# Engineering a nanobody against a DUF4142 domain protein

The target is a DUF4142 domain-containing protein from Verrucomicrobiota: MKLTRLLPAALLALTPILATAANPAPASCCGQMPAGTMTCPAFAQKIAMVDLLEIQLGKVAQTNASLPATKKFGAYMVASHTEINARLAKVAAECGIPLPTQLDAPSQATLQKLSALKGPAFDKTYIPAMVAGHTQVLAMVKSFASTCPNPQMKKFAEKITPILAKHLSAAQKVQAQMQKDGLLP

The starting binder is a nanobody (VHH): QVKLEESGGGSVQTGGSLRLTCAASGRTISTYDMGWFRQAPGKEREFVSGISWYLGDTGYADSVKGRFTISRDNAKNTVDLQMNSLKPEDTAIYYCAARKGGDWTRDEEDYAYWGQGTQVTVSS

Computed backbone of the complex, before any changes:
Amino acid sequence: MKLTRLLPAALLALTPILATAANPAPASCCGQMPAGTMTCPAFAQKIAMVDLLEIQLGKVAQTNASLPATKKFGAYMVASHTEINARLAKVAAECGIPLPTQLDAPSQATLQKLSALKGPAFDKTYIPAMVAGHTQVLAMVKSFASTCPNPQMKKFAEKITPILAKHLSAAQKVQAQMQKDGLLP
Amino acid sequence: QVKLEESGGGSVQTGGSLRLTCAASGRTISTYDMGWFRQAPGKEREFVSGISWYLGDTGYADSVKGRFTISRDNAKNTVDLQMNSLKPEDTAIYYCAARKGGDWTRDEEDYAYWGQGTQVTVSS
């Protein structure tokens, strides 16, 4: 008497019931922030937008500026913000934070305005805008670094603080020379 | 890609001088930040000196400041490290490194391109 009980494995069907609950982003990356402070996702997305705009403006400066110093500063912005954005992308991926790849409407308007300028008019608009923009972004990054509880995002903010300070100093040197030469008030 | 090749290493007595040269090929280094690092036997690799491309700003480890001088020659596609008043503690393999970003850094992880290294030996 041979037991020919080859039950087709189809009885179990081995339905892969994947009851994996969707895991939220790691709490360490999206942890609680003090009230009224910028969140980790908002910070990362703001820095990505700054990088995208500064890279595009820096490319335009190399073509449209009249002064060699402005063209060289534009090249510096392209190189440095490309590196900052690469560092940011790594931390954002570790934290599950999506980053923009396109300029938002205000940034597009800024790019269009500067792209329409050539020669001294470009320099006279671009360099003061770089001083003002980097002043604001540096202050934002310092504030975020002091309040961020997430170790990876805090380390990133601390890493880019001296880089942005050097950007501001470089822009201020070009502006000061333009003022000395009578090209700015 | 940038290929880096160090030369000028060798043996020298305490108080002597050597000049290291890093020759780059494949691309011009005119928009690269350059660094020198060293690794003594049994120790971690450490920053020695750096030079930025944007304004040519230089930096030095405290242990070499005032004795070593970094310079670059974009026309020759080279970076040099002049090493004066050498000490036995300067004995190491010296590496040239390159990065893109507009500034040198002390962090070896920020450098994408590396030479094979050149031995410097300083005898008592």

Residues are numbered sequentially along each chain, without an antibody numbering scheme. All structures and binding outcomes here come from computation rather than measurement.

The site is helical. On the target, Phe73, Ala75, Tyr76 and Ala170 form a largely nonpolar patch beside Lys72, while Glu83, Arg87, Lys159 and Lys166 offer charged partners. The starting nanobody meets the patch with its CDR2 loop and the charged residues with CDR3. Each variant is made from, and compared with, the best design so far, called the working design.

## The CDR3 salt bridges and the CDR2 tyrosine

The first variant, R99S/G102A, changes two CDR3 residues. Arg99 forms a salt bridge with target Glu83, though it also lies near the like charge of target Arg87, and Gly102 grazes target Tyr76. The pair is predicted to impair binding severely. The nanobody can no longer be placed reliably on the target. A lost salt bridge or crowding by the added methyl group could be responsible, and this variant cannot separate them.

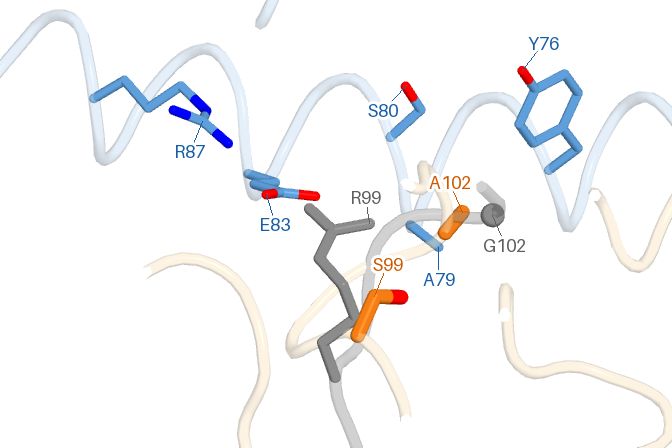
R99S/G102A near target Tyr76, Glu83 and Arg87, with old side chains in gray, new ones in orange and target residues in blue. In every panel, a dashed line is a polar contact in that particular model; the text counts only contacts that most of the models share.

Y54F removes the hydroxyl from a CDR2 tyrosine that lies against target Lys72, Phe73, Tyr76 and Ala170 and makes a backbone hydrogen bond to Lys72. The variant underperforms in silico by a wide margin. Phenylalanine keeps all these contacts, so they do not explain the loss.

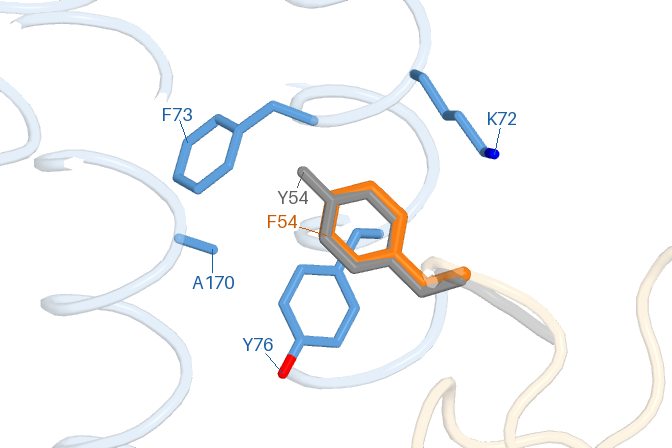
Y54F among target Lys72, Phe73, Tyr76 and Ala170.

In CDR3, Asp110 pairs with both Arg87 and Lys159 of the target. D110E, which lengthens it by a methylene group, is predicted to impair binding. Both salt bridges disappear, and the carboxylate ends up near the negative charge of target Glu83. The reach of this acid seems to matter along with its charge.

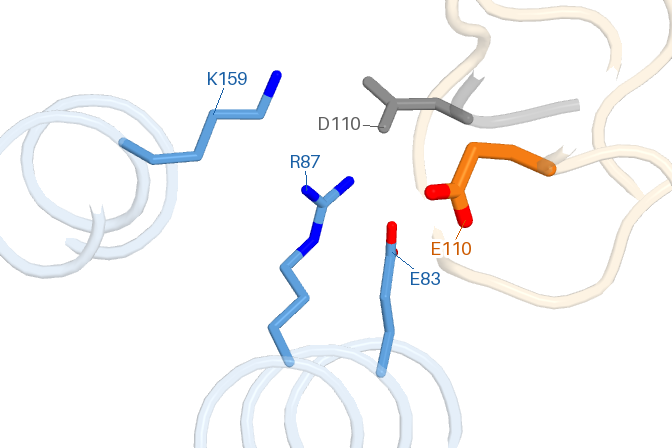
D110E with target Glu83, Arg87 and Lys159.

D107I/D110Y replaces that same aspartate together with binder Asp107, another salt-bridge partner of target Lys159. In silico, the variant greatly underperforms. Ile107 finds no lasting contact, while Tyr110 rests on target Glu83 and Arg87 and hydrogen-bonds to the latter. Binder Arg99 is also no longer close to target Arg87. These changes apparently cannot repay the lost salt bridges, though each mutation's share is unknown.

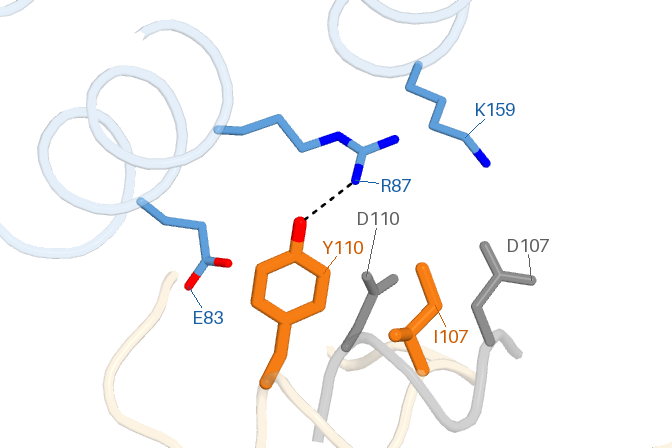
D107I/D110Y with target Glu83, Arg87 and Lys159.

## The loops along the target helix from Lys72 to Glu83

G101N adds an amide side chain to a CDR3 glycine that skims target Tyr76, Ala79, Ser80 and Glu83. The mutation is predicted to impair binding sharply. Yet Asn101 hydrogen-bonds to the backbone of target Ala79, and both packs against and hydrogen-bonds to Glu83. One possible reading is that glycine allows a backbone shape or a close approach worth more than the added bonds.

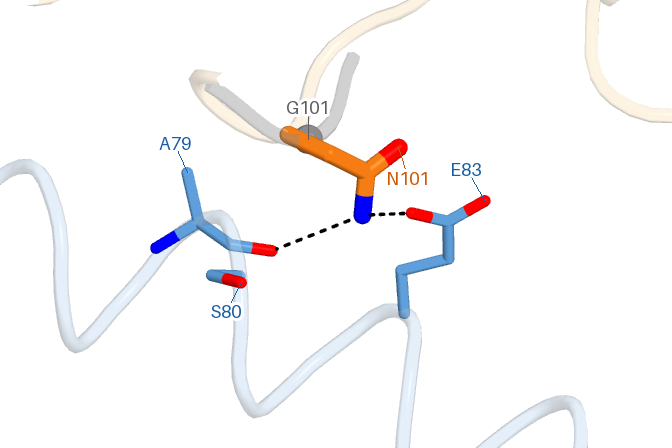
G101N beside target Ala79, Ser80 and Glu83.

Trp53 in CDR2 lies against target Lys72, Ala75 and Tyr76. W53K exchanges it for a flexible cation and leaves predicted binding about the same, so the working design keeps tryptophan. Lys53 makes no persistent contact. Binder Tyr54 shifts from target Lys72, Phe73 and Ala170 toward Ala75 and Ala79, and binder Leu55 settles on target Tyr76. This repacking may compensate for the missing ring.

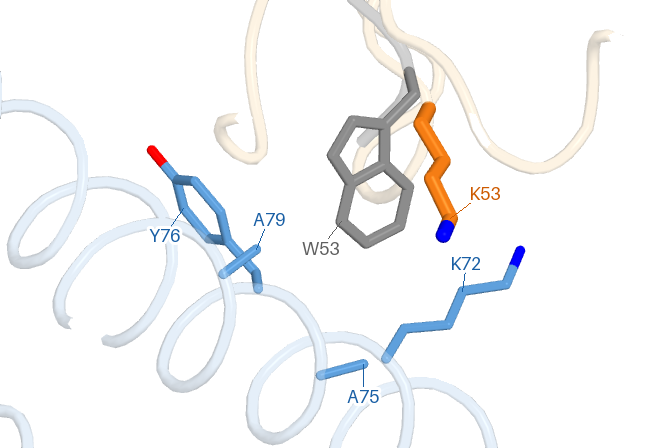
W53K with target Lys72, Ala75, Tyr76 and Ala79.

G102I places a branched hydrocarbon where the binder's glycine only brushes target Tyr76. The variant underperforms badly in silico, and no dependable bound arrangement emerges. The loop may lack room for isoleucine, or may need glycine's backbone freedom.

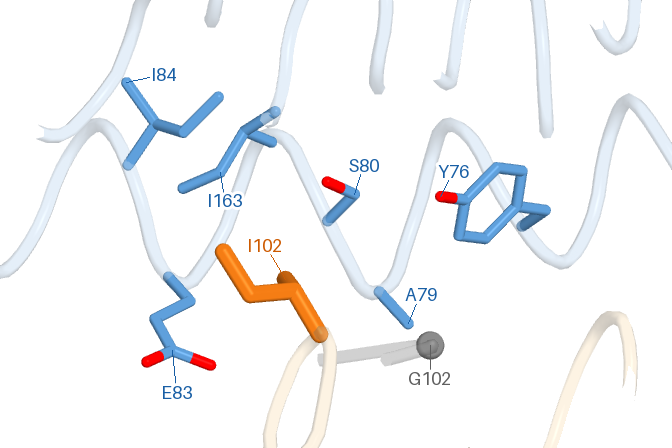
G102I amid target Tyr76, Ser80, Glu83, Ile84 and Ile163.

R99N substitutes a short, neutral amide for the binder arginine that pairs with target Glu83. It is predicted to impair binding. Asn99 hardly reaches the glutamate, which suggests that the salt bridge is worth more than any relief from repulsion by target Arg87.

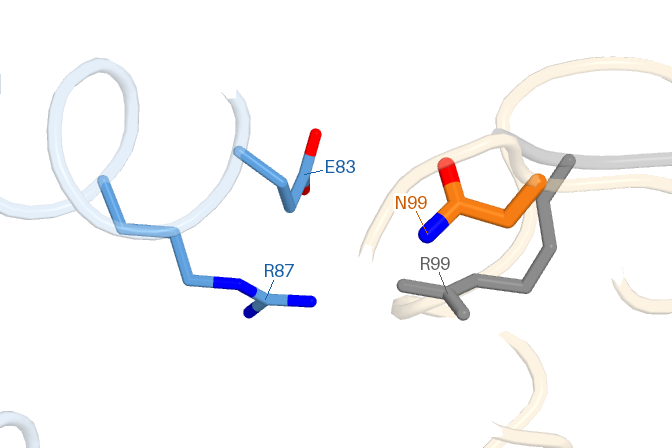
R99N with target Glu83 and Arg87.

The neighboring binder residue, Lys100, has only marginal contact with target Glu83. K100N performs on a par with the working design in silico and is not carried forward. Asn100 just grazes target Ala79, so neither side chain appears to contribute much to the interface.

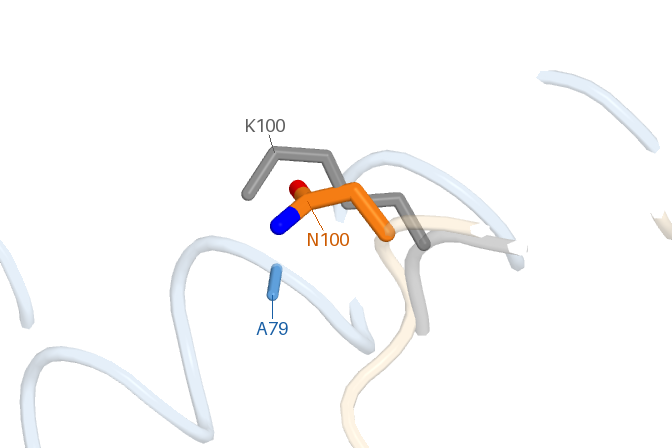
K100N near target Ala79.

G101L puts a nonpolar side chain on the binder glycine that skims the target from Tyr76 to Glu83. The predicted impairment of binding is large, and the nanobody's position becomes uncertain. Since polar asparagine also fares poorly here, the difficulty probably lies in having a side chain at all.

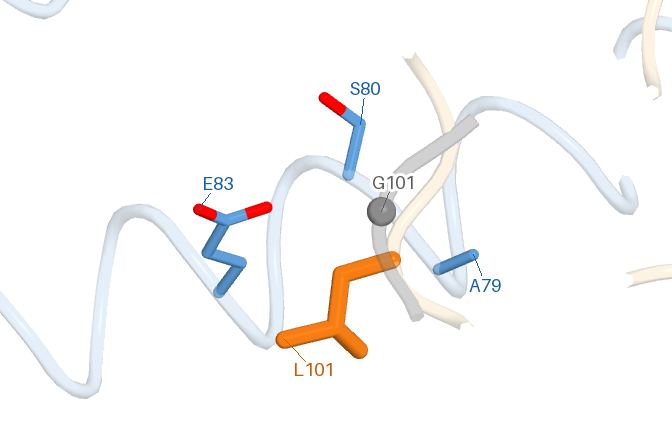
G101L beside target Ala79, Ser80 and Glu83.

W53S/Y54M replaces both CDR2 aromatics, which together cover target Lys72, Phe73, Ala75, Tyr76 and Ala170. This variant underperforms in silico. Ser53 has no stable partner, Met54 packs only against target Ala75 and Tyr76, and the backbone hydrogen bond to Lys72 is gone, although binder Leu55 now meets target Tyr76. Reduced coverage of the patch is a plausible cause. The contacts do not explain why this pair costs less than Y54F alone.

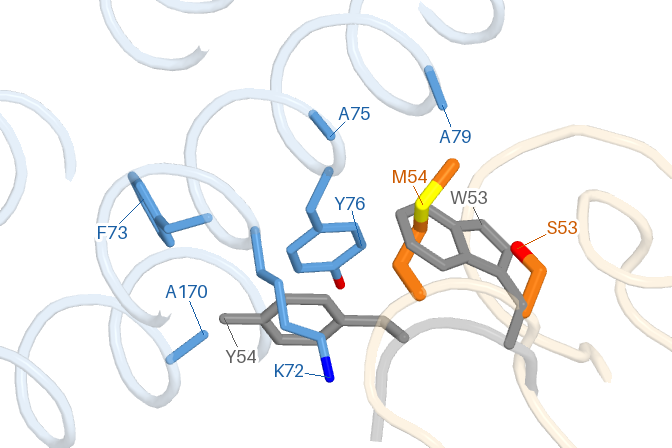
W53S/Y54M with target Lys72, Phe73, Ala75, Tyr76 and Ala170.

## CDR1 and the CDR3 residues facing target Glu83

D33N neutralizes a CDR1 aspartate that has no consistent contact with the target. The mutation is predicted to improve binding and enters the working design. Asn33 makes no consistent contact either, and binder Asp110 loses its salt bridge to target Lys159, so the contacts do not account for the gain. An indirect effect on loop shape or local charge is possible.

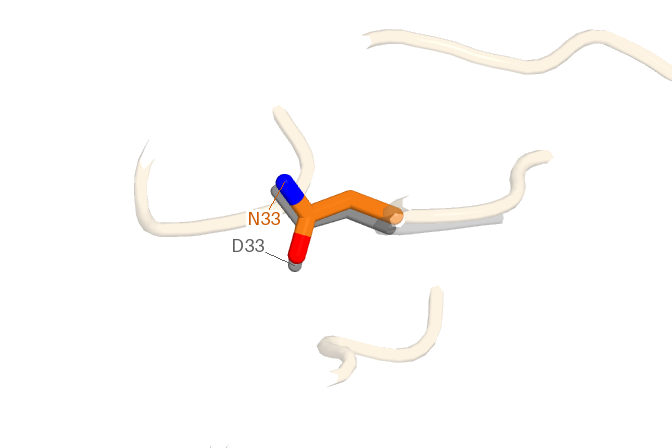
D33N, with no target residue near enough to be shown.

With Asn33 in place, R99Y trades the arginine paired with target Glu83 for an aromatic residue. The variant underperforms the new working design in silico. Tyr99 leans on the glutamate, and binder Gly102 gains a backbone hydrogen bond to it. As with asparagine, a neutral residue seems unable to replace the charge pair.

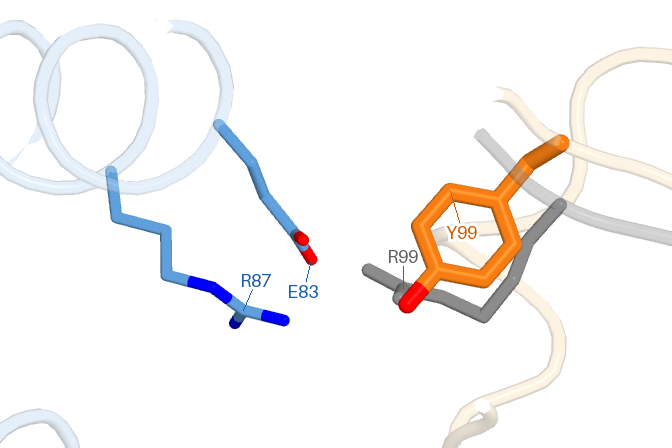
R99Y with target Glu83 and Arg87.

Binder Gly102 now lies in light contact with target Tyr76, Ala79, Ser80 and Glu83. G102M gives it a long, flexible side chain and is predicted to impair binding greatly. Met102 packs against target Ser80, Glu83 and Ile163 and makes a backbone hydrogen bond to Glu83, but binder Asp110 loses its salt bridge to target Arg87. Accommodating a side chain here may displace the rest of CDR3, which would fit the other variants at this position.

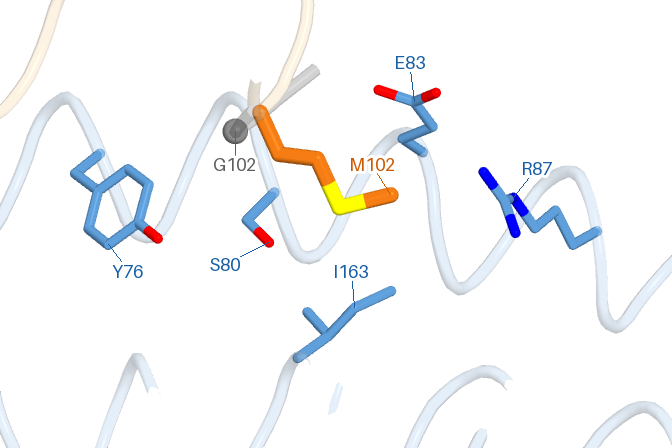
G102M amid target Tyr76, Ser80, Glu83, Arg87 and Ile163.

G101E introduces an acid where the binder's glycine lightly meets target Ala79, Ser80 and Glu83. In silico, it underperforms. Glu101 presses against target Glu83, while binder Asp103 gives up its salt bridge to target Lys166 and gains packing and a hydrogen bond with target Tyr76. In CDR2, Leu55 gains contact with target Lys72 as Tyr54 loses its backbone hydrogen bond there. A side chain at position 101 again seems to disturb the fit.

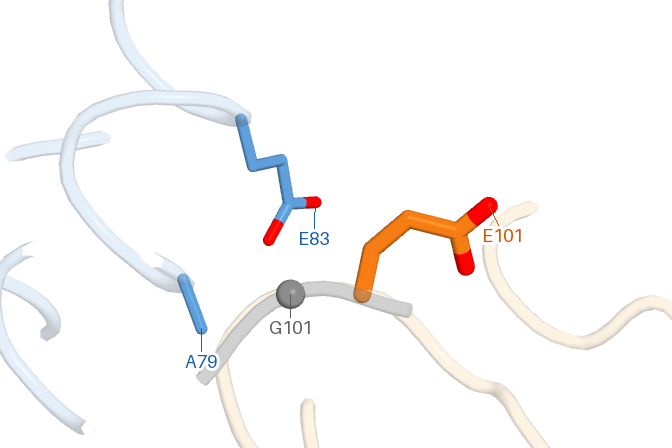
G101E beside target Ala79 and Glu83.

## CDR2 around target Tyr76

S52N enlarges a CDR2 serine that has no sustained contact with the target. The variant outperforms the working design in silico and replaces it. Asn52 likewise has no regular target partner, leaving the gain unexplained by contacts.

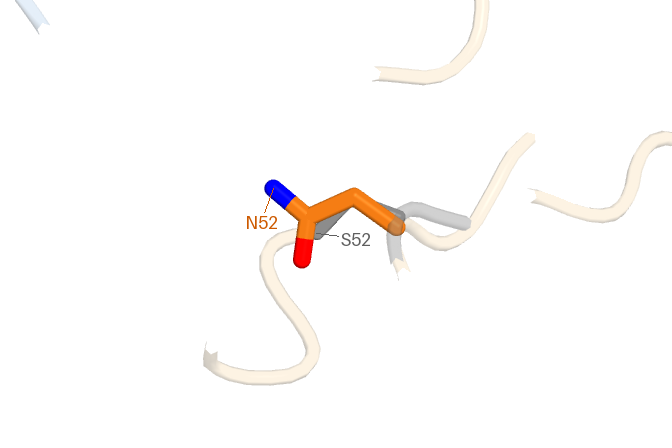
S52N, with no target residue close enough to appear.

N52Q/L55D lengthens that amide and turns nearby binder Leu55 into an acid. Neither old residue steadily engages the target. Together the mutations are predicted to improve binding, and both are kept. Gln52 hydrogen-bonds to target Tyr76, Asp55 lightly touches target Lys173, and the unchanged binder Asp57 now packs against target Lys166 and forms a salt bridge with it. Longer reach and added negative charge near the target's lysines may both help, but neither mutation is tested alone.

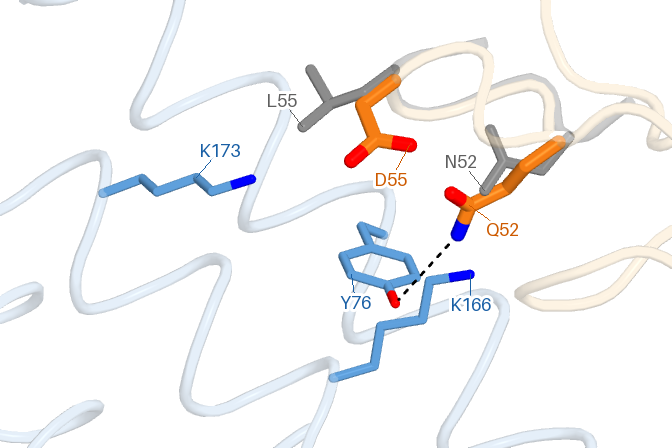
N52Q/L55D with target Tyr76, Lys166 and Lys173.

Y54D puts another acid in CDR2, replacing the tyrosine that packs against target Lys72, Phe73, Tyr76 and Ala170. The variant underperforms heavily in silico. Asp54 retains only a glancing contact with target Lys72, without the backbone hydrogen bond, and binder Trp53 loses its packing on that lysine. A small, charged group is probably a poor match for this largely nonpolar patch.

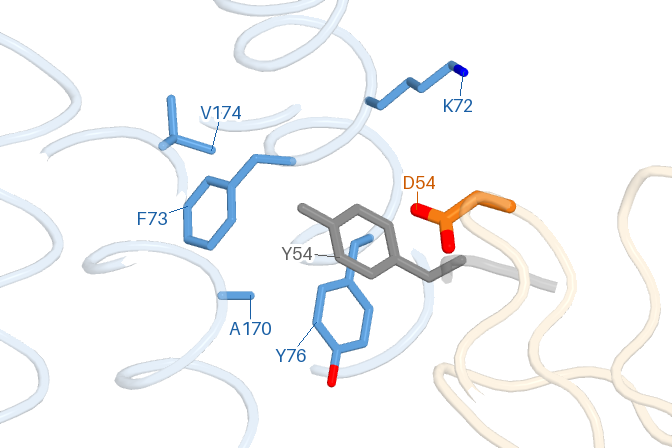
Y54D among target Lys72, Phe73, Tyr76, Ala170 and Val174.

## The whole interface

The best design overall carries D33N/S52Q/L55D. It far outperforms the starting nanobody in silico, and its interface is predicted with confidence.

Its sequence is: QVKLEESGGGSVQTGGSLRLTCAASGRTISTYNMGWFRQAPGKEREFVSGIQWYDGDTGYADSVKGRFTISRDNAKNTVDLQMNSLKPEDTAIYYCAARKGGDWTRDEEDYAYWGQGTQVTVSS

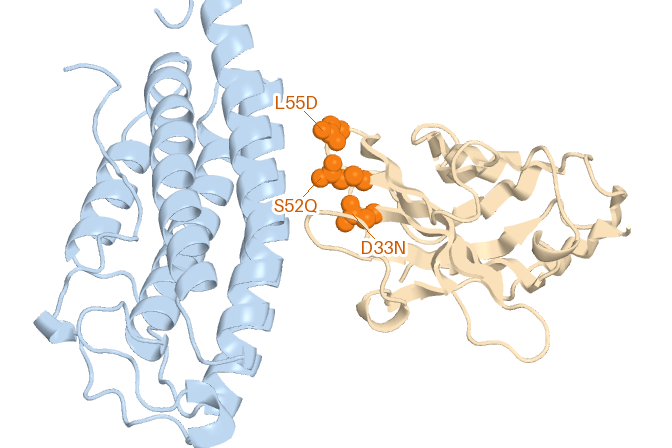
The final complex, with the target in pale blue, the binder in pale orange and side chains that differ from the start as orange spheres.

Against the target's nonpolar patch, the predictions favor tyrosine at binder position 54, where even phenylalanine is costly. Binder Trp53 adds packing, although lysine is tolerated there. Around these rings they favor a polar rim on the binder: Gln52 together with Asp55, with the glutamine reaching target Tyr76 and binder Asp57 pairing with target Lys166. In CDR1, asparagine is preferred to aspartate at position 33, despite having no steady contact.

In CDR3, the predictions favor complementary charges of suitable length. Binder Arg99 pairs with target Glu83, and binder Asp103, Asp107 and Asp110 pair with target Lys166, Lys159 and Arg87, respectively. Binder position 100 tolerates asparagine, but positions 101 and 102 do best as glycines. The changes to avoid are those that add side chains to these glycines, replace Tyr54, lengthen Asp110 or swap the salt-bridging residues for neutral ones, even when the replacement makes new contacts in the model.